# Mutating a nanobody against an antibiotic biosynthesis monooxygenase

This site on an Acidobacteriota antibiotic biosynthesis monooxygenase poses a mixed chemical problem. Nonpolar side chains lie among glutamates and arginines, so a binder must cover greasy surface without stranding charges or backbone polar groups. All structures and binding outcomes here come from computational prediction, not measurement.

Target: MFIVLYRWRVNSNLEQQFIENWLARTTYFLEKYDSLGSRLHRGSDGIWYSYAQWKSAEQREEAFESELNKISEARQKMQEAIEESLPEIQLETVSDFLILP

Starting nanobody, the initial running best: QVQLVESGGGSVQAGGSLRLSCAASGSLSSIQGLGWFRQAPGKEREGVAALNTYFGSTYYANSVKGRFTVSLDNAKNTVYLQMNSLKPEDTALYYCAAGRSWSKSGSFLSRADYWGQGTQVTVSA

The predicted pose of the binder on its target:
Amino acid sequence: MFIVLYRWRVNSNLEQQFIENWLARTTYFLEKYDSLGSRLHRGSDGIWYSYAQWKSAEQREEAFESELNKISEARQKMQEAIEESLPEIQLETVSDFLILP
Amino acid sequence: QVQLVESGGGSVQAGGSLRLSCAASGSLSSIQGLGWFRQAPGKEREGVAALNTYFGSTYYANSVKGRFTVSLDNAKNTVYLQMNSLKPEDTALYYCAAGRSWSKSGSFLSRADYWGQGTQVTVSA
């Protein structure tokens, strides 16, 4: 599996807007490109993290190239809440022992 | 790795127009910003225009607002700078740049991770 860890500083006054529009964008990618889902986290270091899962790096690359420069309300409202977007961290799953609830 | 190749520079008279092109290739999915910088002889390099590739927002230096337009052709992975109403003070070496980060404060300019070789623009009075 291919994982991307996104890292953001979010405006504290716009956290609900960020969460709602993050969910809208995540749902869009799941439905249109068959991504493997994502999870949003608030880090103790003050950074927001999104763990996004894809079948492969190639699948993600195609999806993002197809969406480049496309504008939507969800993308714009999510951007309004983001003060800083740090470089993404790309991960390859080596071993998986997650227990689902 | 990202590679950036500029083209479209040249000489033009004041009031004229030019369109610069920057073909981007390589690992583009991690790129959050594409943009243009310029450096005139004896001056510091300055940001001209940039486009956020995730959200589509654009930024322009005050000196070029209303005259320059940045755009992206997704099918060709090519960012353009349309420069209209050119002035002699626009004479510079123009660089395409790409970044893996983005900031509302404008610090994305200090975080450009990839640079082209530059294309010369000369504007005669």

Numbering is sequential along each chain, not by an antibody scheme. All mutations are in the binder.

## Ser29Pro/Arg111Tyr

Ser29Pro/Arg111Tyr renders the binder neither more nor less potent in the prediction, and is not kept. In CDR1, Ser29 hydrogen-bonds to target Arg60 and Glu61, whereas proline only grazes target Gln90. In CDR3, Tyr111 forfeits the salt bridge to target Glu84. New contacts, from binder Tyr54 to target Trp8 and binder Tyr59 to target Gln79, may compensate.

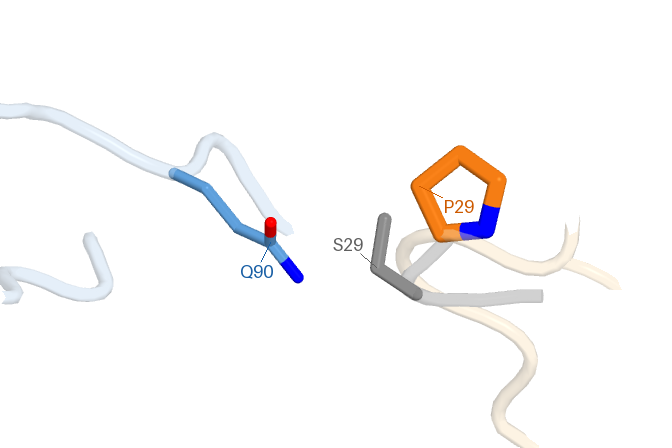
Ser29Pro near target Gln90, with the old side chain gray, the new one orange and target residues blue. These views use one predicted model apiece and draw its polar contacts as dashes; the text goes by what most predictions agree on, which may be fewer bonds.

## Ser29Thr/Ser101Val

For Ser29Thr/Ser101Val, the predicted call is reduced binding, and the pair is dropped. No reliable pose emerges. Both mutations add β-branching, which could crowd CDR1 against target Glu61, or CDR3 where Ser101 rests on target Leu86 and Pro87.

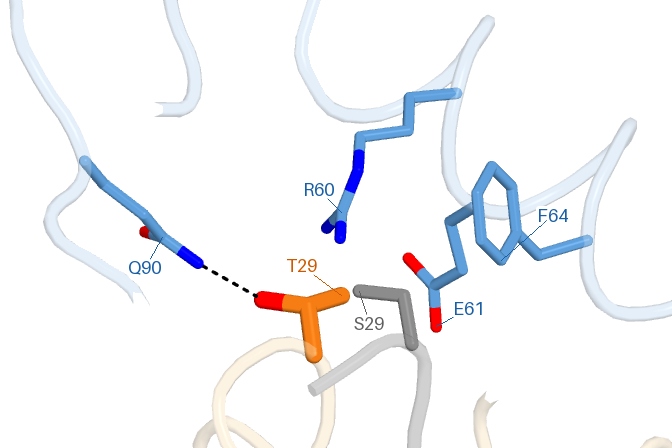
Ser29Thr with target Arg60, Glu61, Phe64 and Gln90.

## Phe55Leu/Ser101Lys

Predicted binding under Phe55Leu/Ser101Lys is severely impaired, so the running best stands. Phe55 in CDR2 lies against target Arg75, Met78, Gln79 and Ile82. Leucine may cover that patch poorly, while Lys101 brings charge to a nonpolar contact. Without a dependable pose, both explanations are conjecture.

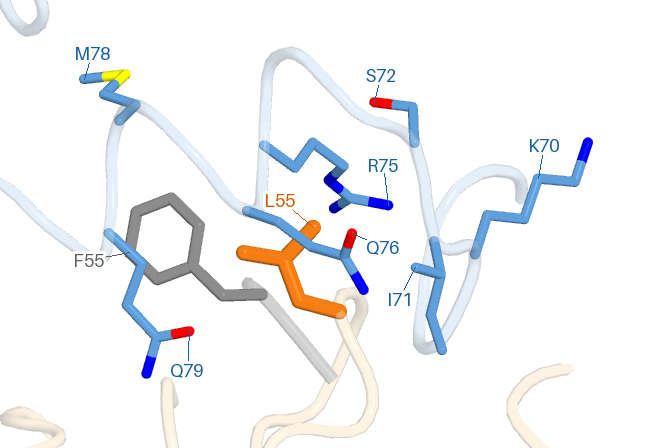
Phe55Leu, overlaid on the earlier pose, near target Arg75, Met78 and Gln79.

## Ser30Tyr/Tyr54Phe/Lys104Asn

It would seem that Ser30Tyr/Tyr54Phe/Lys104Asn leaves predicted affinity higher, and it becomes the running best. In CDR2, Tyr54 touches only target Phe64. Phe54 also packs against target Tyr6, Trp8 and Arg25, with a backbone hydrogen bond to Arg25. Shedding the hydroxyl may let the ring settle into this largely aromatic pocket.

Tyr30 in CDR1 keeps the contact with target Glu88. Asn104 in CDR3 retains the backbone pairing with target Glu83 but trades the salt bridge for hydrogen bonds to the backbone of target Gln79 and Ile82. Binder Ser29 loses its hydrogen bonds. No single mutation can claim the gain.

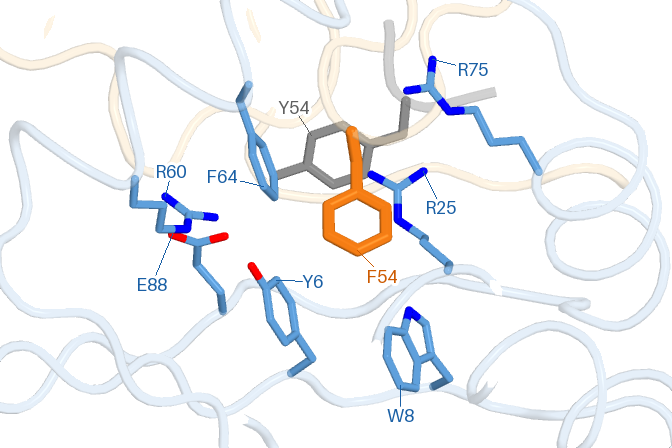
Tyr54Phe among target Tyr6, Trp8, Arg25 and Phe64.

## Phe55Leu/Ser103Asn

The way I see it, Phe55Leu/Ser103Asn is a large predicted loss, and is discarded. The complex cannot be placed with confidence. Ser103 in CDR3 only brushes target Glu83, so suspicion falls more on removing the ring from target Met78 and Ile82.

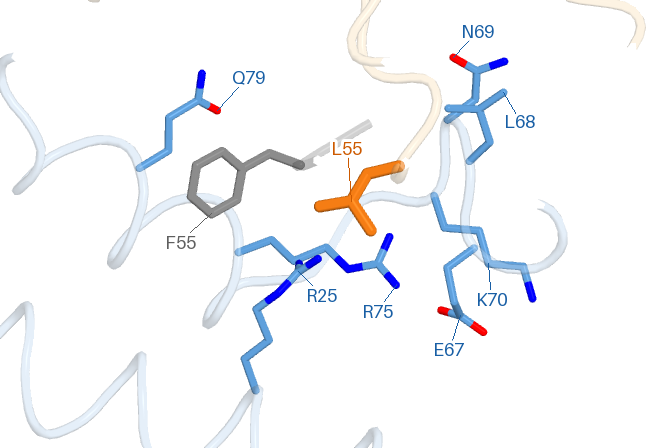
Phe55Leu, overlaid on the earlier pose, near target Leu68, Arg75 and Gln79.

## Ser29Arg/Phe55Leu/Ser57Asn

Ser29Arg/Phe55Leu/Ser57Asn renders the binder far less potent in the model, and is rejected. Arg29 could in principle pair with target Glu61, and Asn57 could inherit the CDR2 serine's hydrogen bond to target Gln79, but no credible pose appears. Leu55 is again a suspect.

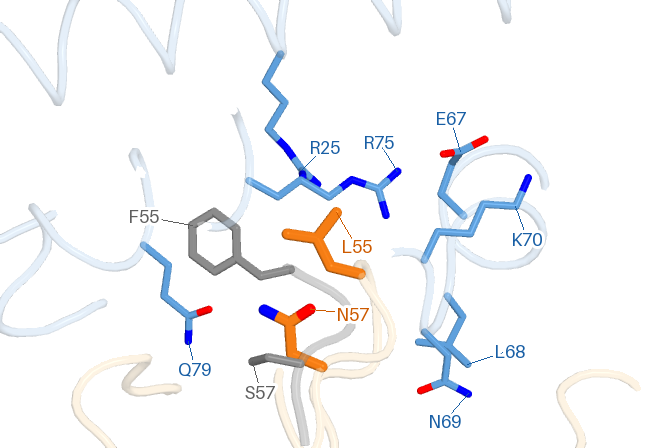
Phe55Leu/Ser57Asn, overlaid on the earlier pose, near target Arg25, Arg75 and Gln79.

## Thr53Asn/Phe54Val/Ser57Tyr

For Thr53Asn/Phe54Val/Ser57Tyr, the predicted call is sharply reduced binding; none is kept. The pose is unresolved. Asn53 replaces a threonine resting on target Leu68, valine may be too short for the aromatic pocket, and Tyr57 adds bulk beside target Gln79.

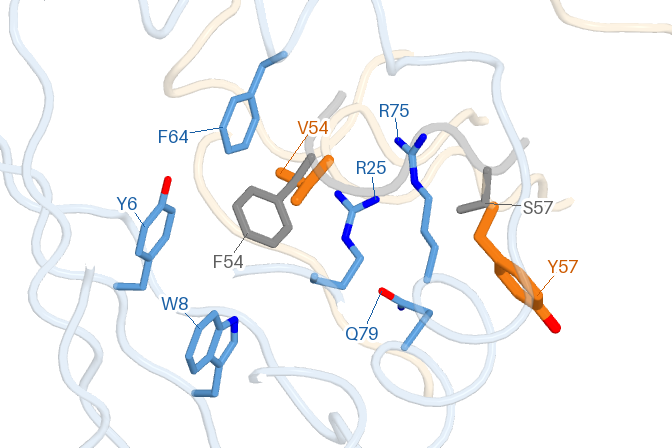
Phe54Val/Ser57Tyr with target Tyr6, Trp8, Phe64 and Gln79.

## Tyr30His/Phe54Ser

Modelled binding under Tyr30His/Phe54Ser is badly impaired, leaving the running best unchanged. No trustworthy pose forms. Small, polar Ser54 would probably leave target Tyr6, Trp8 and Phe64 uncovered, though His30 beside target Glu88 may contribute.

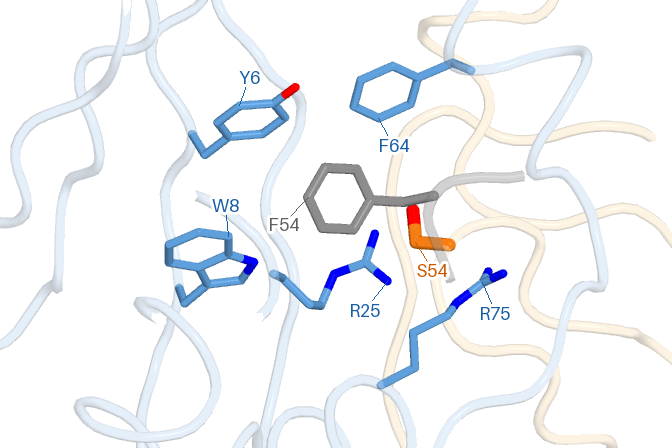
Phe54Ser with target Tyr6, Trp8, Arg25 and Phe64.

## Tyr30Phe/Phe55Tyr/Ser57Leu

It would seem that Tyr30Phe/Phe55Tyr/Ser57Leu leaves expected affinity much lower, and it is set aside. Both rings survive, yet the placement is uncertain. Tyr55 brings a hydroxyl to the patch around target Met78, Leu57 cannot hydrogen-bond through its side chain to target Gln79, and Phe30 loses a hydroxyl near target Glu88. Any could matter.

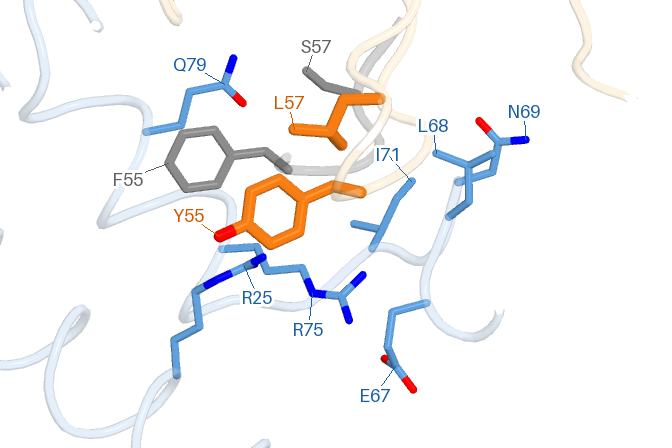
Phe55Tyr/Ser57Leu, overlaid on the earlier pose, near target Ile71, Arg75 and Gln79.

## Tyr30Lys/Ser101Val

As I read it, Tyr30Lys/Ser101Val is a heavy predicted loss, and is dropped. Lysine might complement target Glu88, but no convincing complex results. Val101 recurs from an earlier unfavorable pair, suggesting limited room against target Leu86 and Pro87.

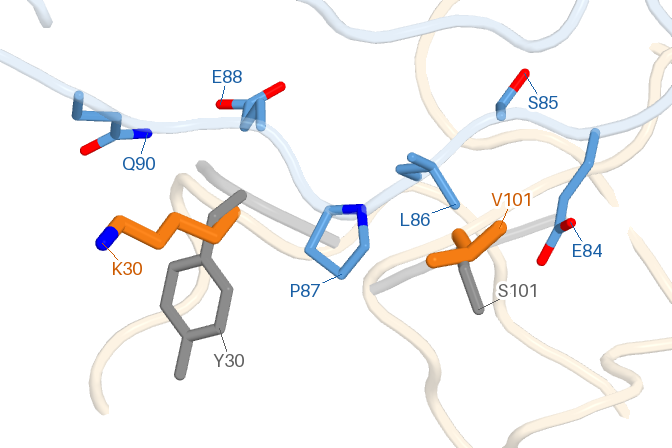
Tyr30Lys/Ser101Val, overlaid on the earlier pose, along target Leu86, Pro87 and Glu88.

## Arg100Ser/Ser103Asp

Arg100Ser/Ser103Asp renders the binder much less potent by prediction, and is not retained. In CDR3, it removes an arginine lying on target Pro87 and adds a carboxylate near target Glu83. Repulsion from this acidic stretch could explain why no reliable pose is found.

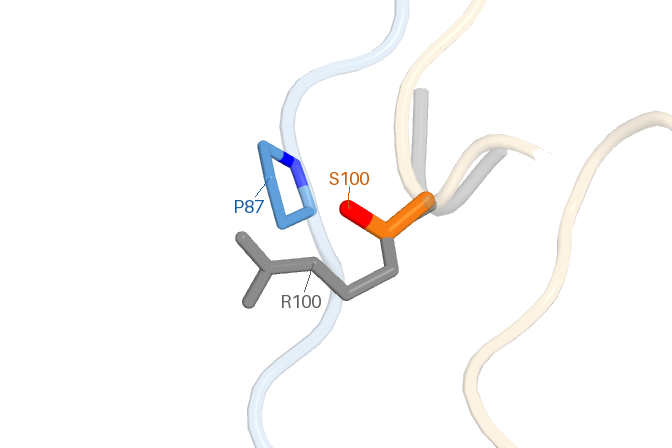
Arg100Ser beside target Pro87.

## Gln32His/Asn104Lys

For Gln32His/Asn104Lys, the predicted call is enhanced binding, making it the running best. In CDR1, His32 hydrogen-bonds to target Glu88, replacing glutamine's bond to the backbone of target Leu86. Restored Lys104 regains its salt bridge with target Glu83 and its hydrogen bond to the backbone of target Glu80.

Binder Thr53 and framework Asn74 also gain hydrogen bonds to the backbone of target Asn69 and Leu68, respectively. Both mutations plausibly suit the acidic surface, but their shares cannot be separated.

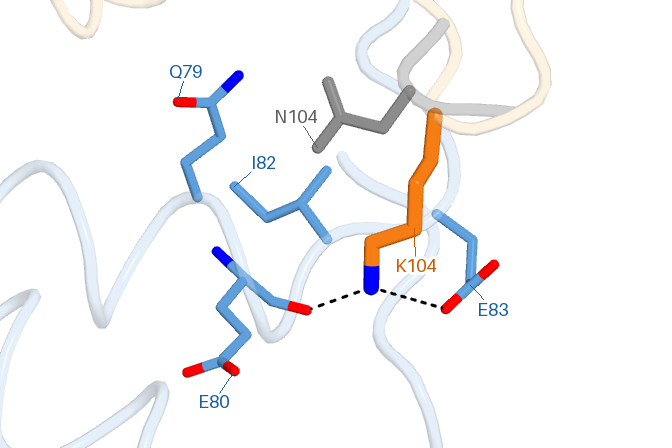
Asn104Lys with target Gln79, Glu80, Ile82 and Glu83.

## Phe55Asn/Ser57Arg

Computed binding under Phe55Asn/Ser57Arg is greatly impaired, and the pair is discarded. There is no dependable pose. Asparagine is a poor match for target Met78 and Ile82, and Arg57 may be too large beside target Gln79 or be repelled by target Arg75.

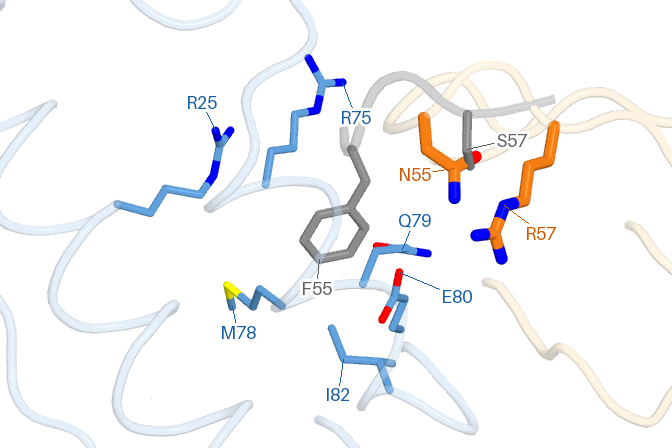
Phe55Asn/Ser57Arg with target Arg75, Met78, Gln79 and Ile82.

## Phe54Tyr/Arg111Asn

It would seem that Phe54Tyr/Arg111Asn leaves predicted affinity far lower, so the running best holds. Tyr54 still occupies the pocket but loses the backbone hydrogen bond to target Arg25, and binder Thr53 and Asn74 lose their bonds to the target backbone. The hydroxyl may shift CDR2. Neither residue at binder position 111 makes a steady contact here, although losing positive charge could still matter.

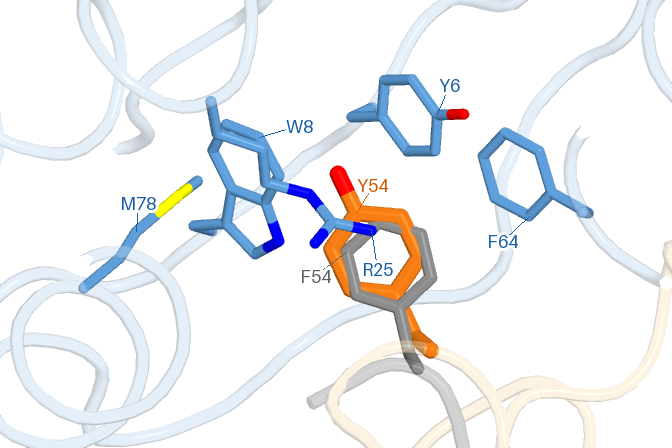
Phe54Tyr among target Tyr6, Trp8, Arg25, Phe64 and Met78.

## Gly99Ser

To my eye, Gly99Ser is a predicted gain, and it becomes the running best. Neither residue at this CDR3 position holds a contact with the target, but neighboring binder Arg100 gains a hydrogen bond to the backbone of target Glu88. Serine is less flexible than glycine and may steady the loop.

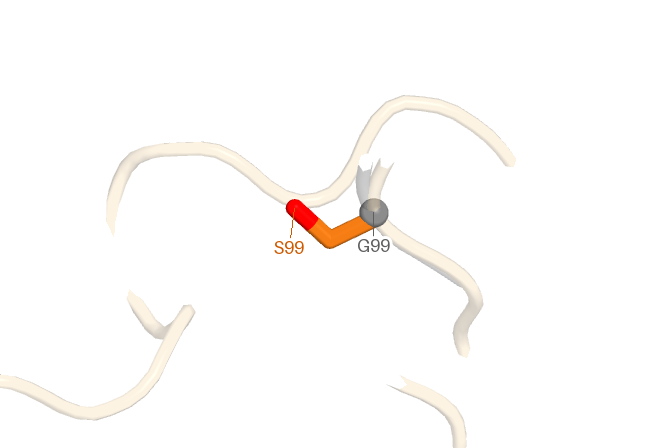
Gly99Ser, with no target residue close enough to draw.

## Tyr30Ser/His32Gln/Phe54Tyr

Tyr30Ser/His32Gln/Phe54Tyr renders the binder far less potent in the prediction, and these reversions are rejected. Ser30 still touches target Glu88, while Gln32 switches to target Ser85 and the Leu86 backbone. Tyr54 hydrogen-bonds to target Glu88 but loses target Trp8 and Arg25, as though its hydroxyl draws it from the pocket. Binder Ser27, Leu28 and Thr53 also lose contacts. The reverted positions evidently matter as a group.

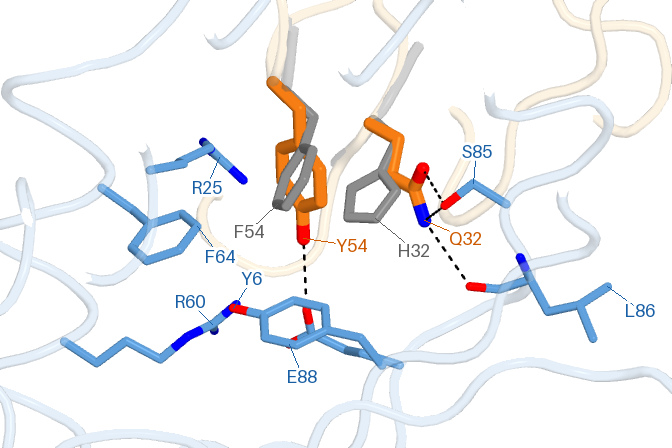
His32Gln/Phe54Tyr with target Tyr6, Phe64, Ser85, Leu86 and Glu88.

## Phe54Met

For Phe54Met, the predicted call is essentially no change, and phenylalanine stays. Methionine keeps only the contact with target Tyr6, while binder Trp102 gains a backbone hydrogen bond to target Ser85. The contacts do not readily explain the tie, but a long nonpolar side chain apparently suffices.

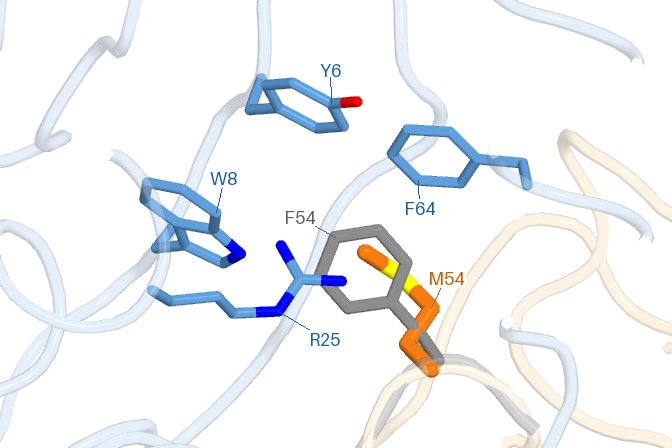
Phe54Met with target Tyr6, Trp8, Arg25 and Phe64.

## What the target wants

The overall best carries Ser30Tyr/Gln32His/Tyr54Phe/Gly99Ser. It is predicted to bind far better than the start, with moderate confidence in the interface.

Final sequence: QVQLVESGGGSVQAGGSLRLSCAASGSLSYIHGLGWFRQAPGKEREGVAALNTFFGSTYYANSVKGRFTVSLDNAKNTVYLQMNSLKPEDTALYYCAASRSWSKSGSFLSRADYWGQGTQVTVSA

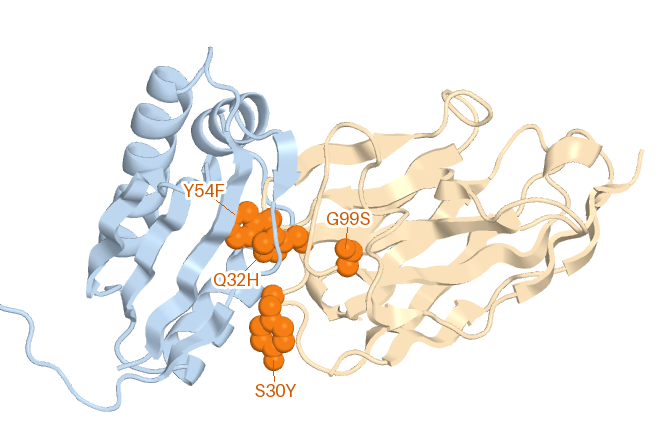
The final complex, with the target pale blue, the binder pale orange and side chains that differ from the start as orange spheres.

The predictions favor a nonpolar CDR2 tip. Binder position 54 takes phenylalanine or methionine, facing the pocket of target Tyr6, Trp8, Arg25 and Phe64. Binder Phe55 covers target Met78 and Ile82, while small, polar Ser57 hydrogen-bonds to target Gln79.

Along the target's acidic stretch, they favor hydrogen-bond donors and positive charge: binder His32 at target Glu88, with Tyr30 packed alongside, and binder Lys104 at target Glu83. Binder Trp102 and Lys104 pair backbone to backbone with target Ser85 and Glu83, and Ser99 appears to support that loop indirectly. The salt bridge from binder Arg111 to target Glu84 comes and goes.

The predictions argue against replacing binder Phe55, putting tyrosine or short side chains at 54, enlarging Ser57 or Ser101, and making CDR3 more acidic. These cautions all come from combined mutations, so each remains an inference about the individual position.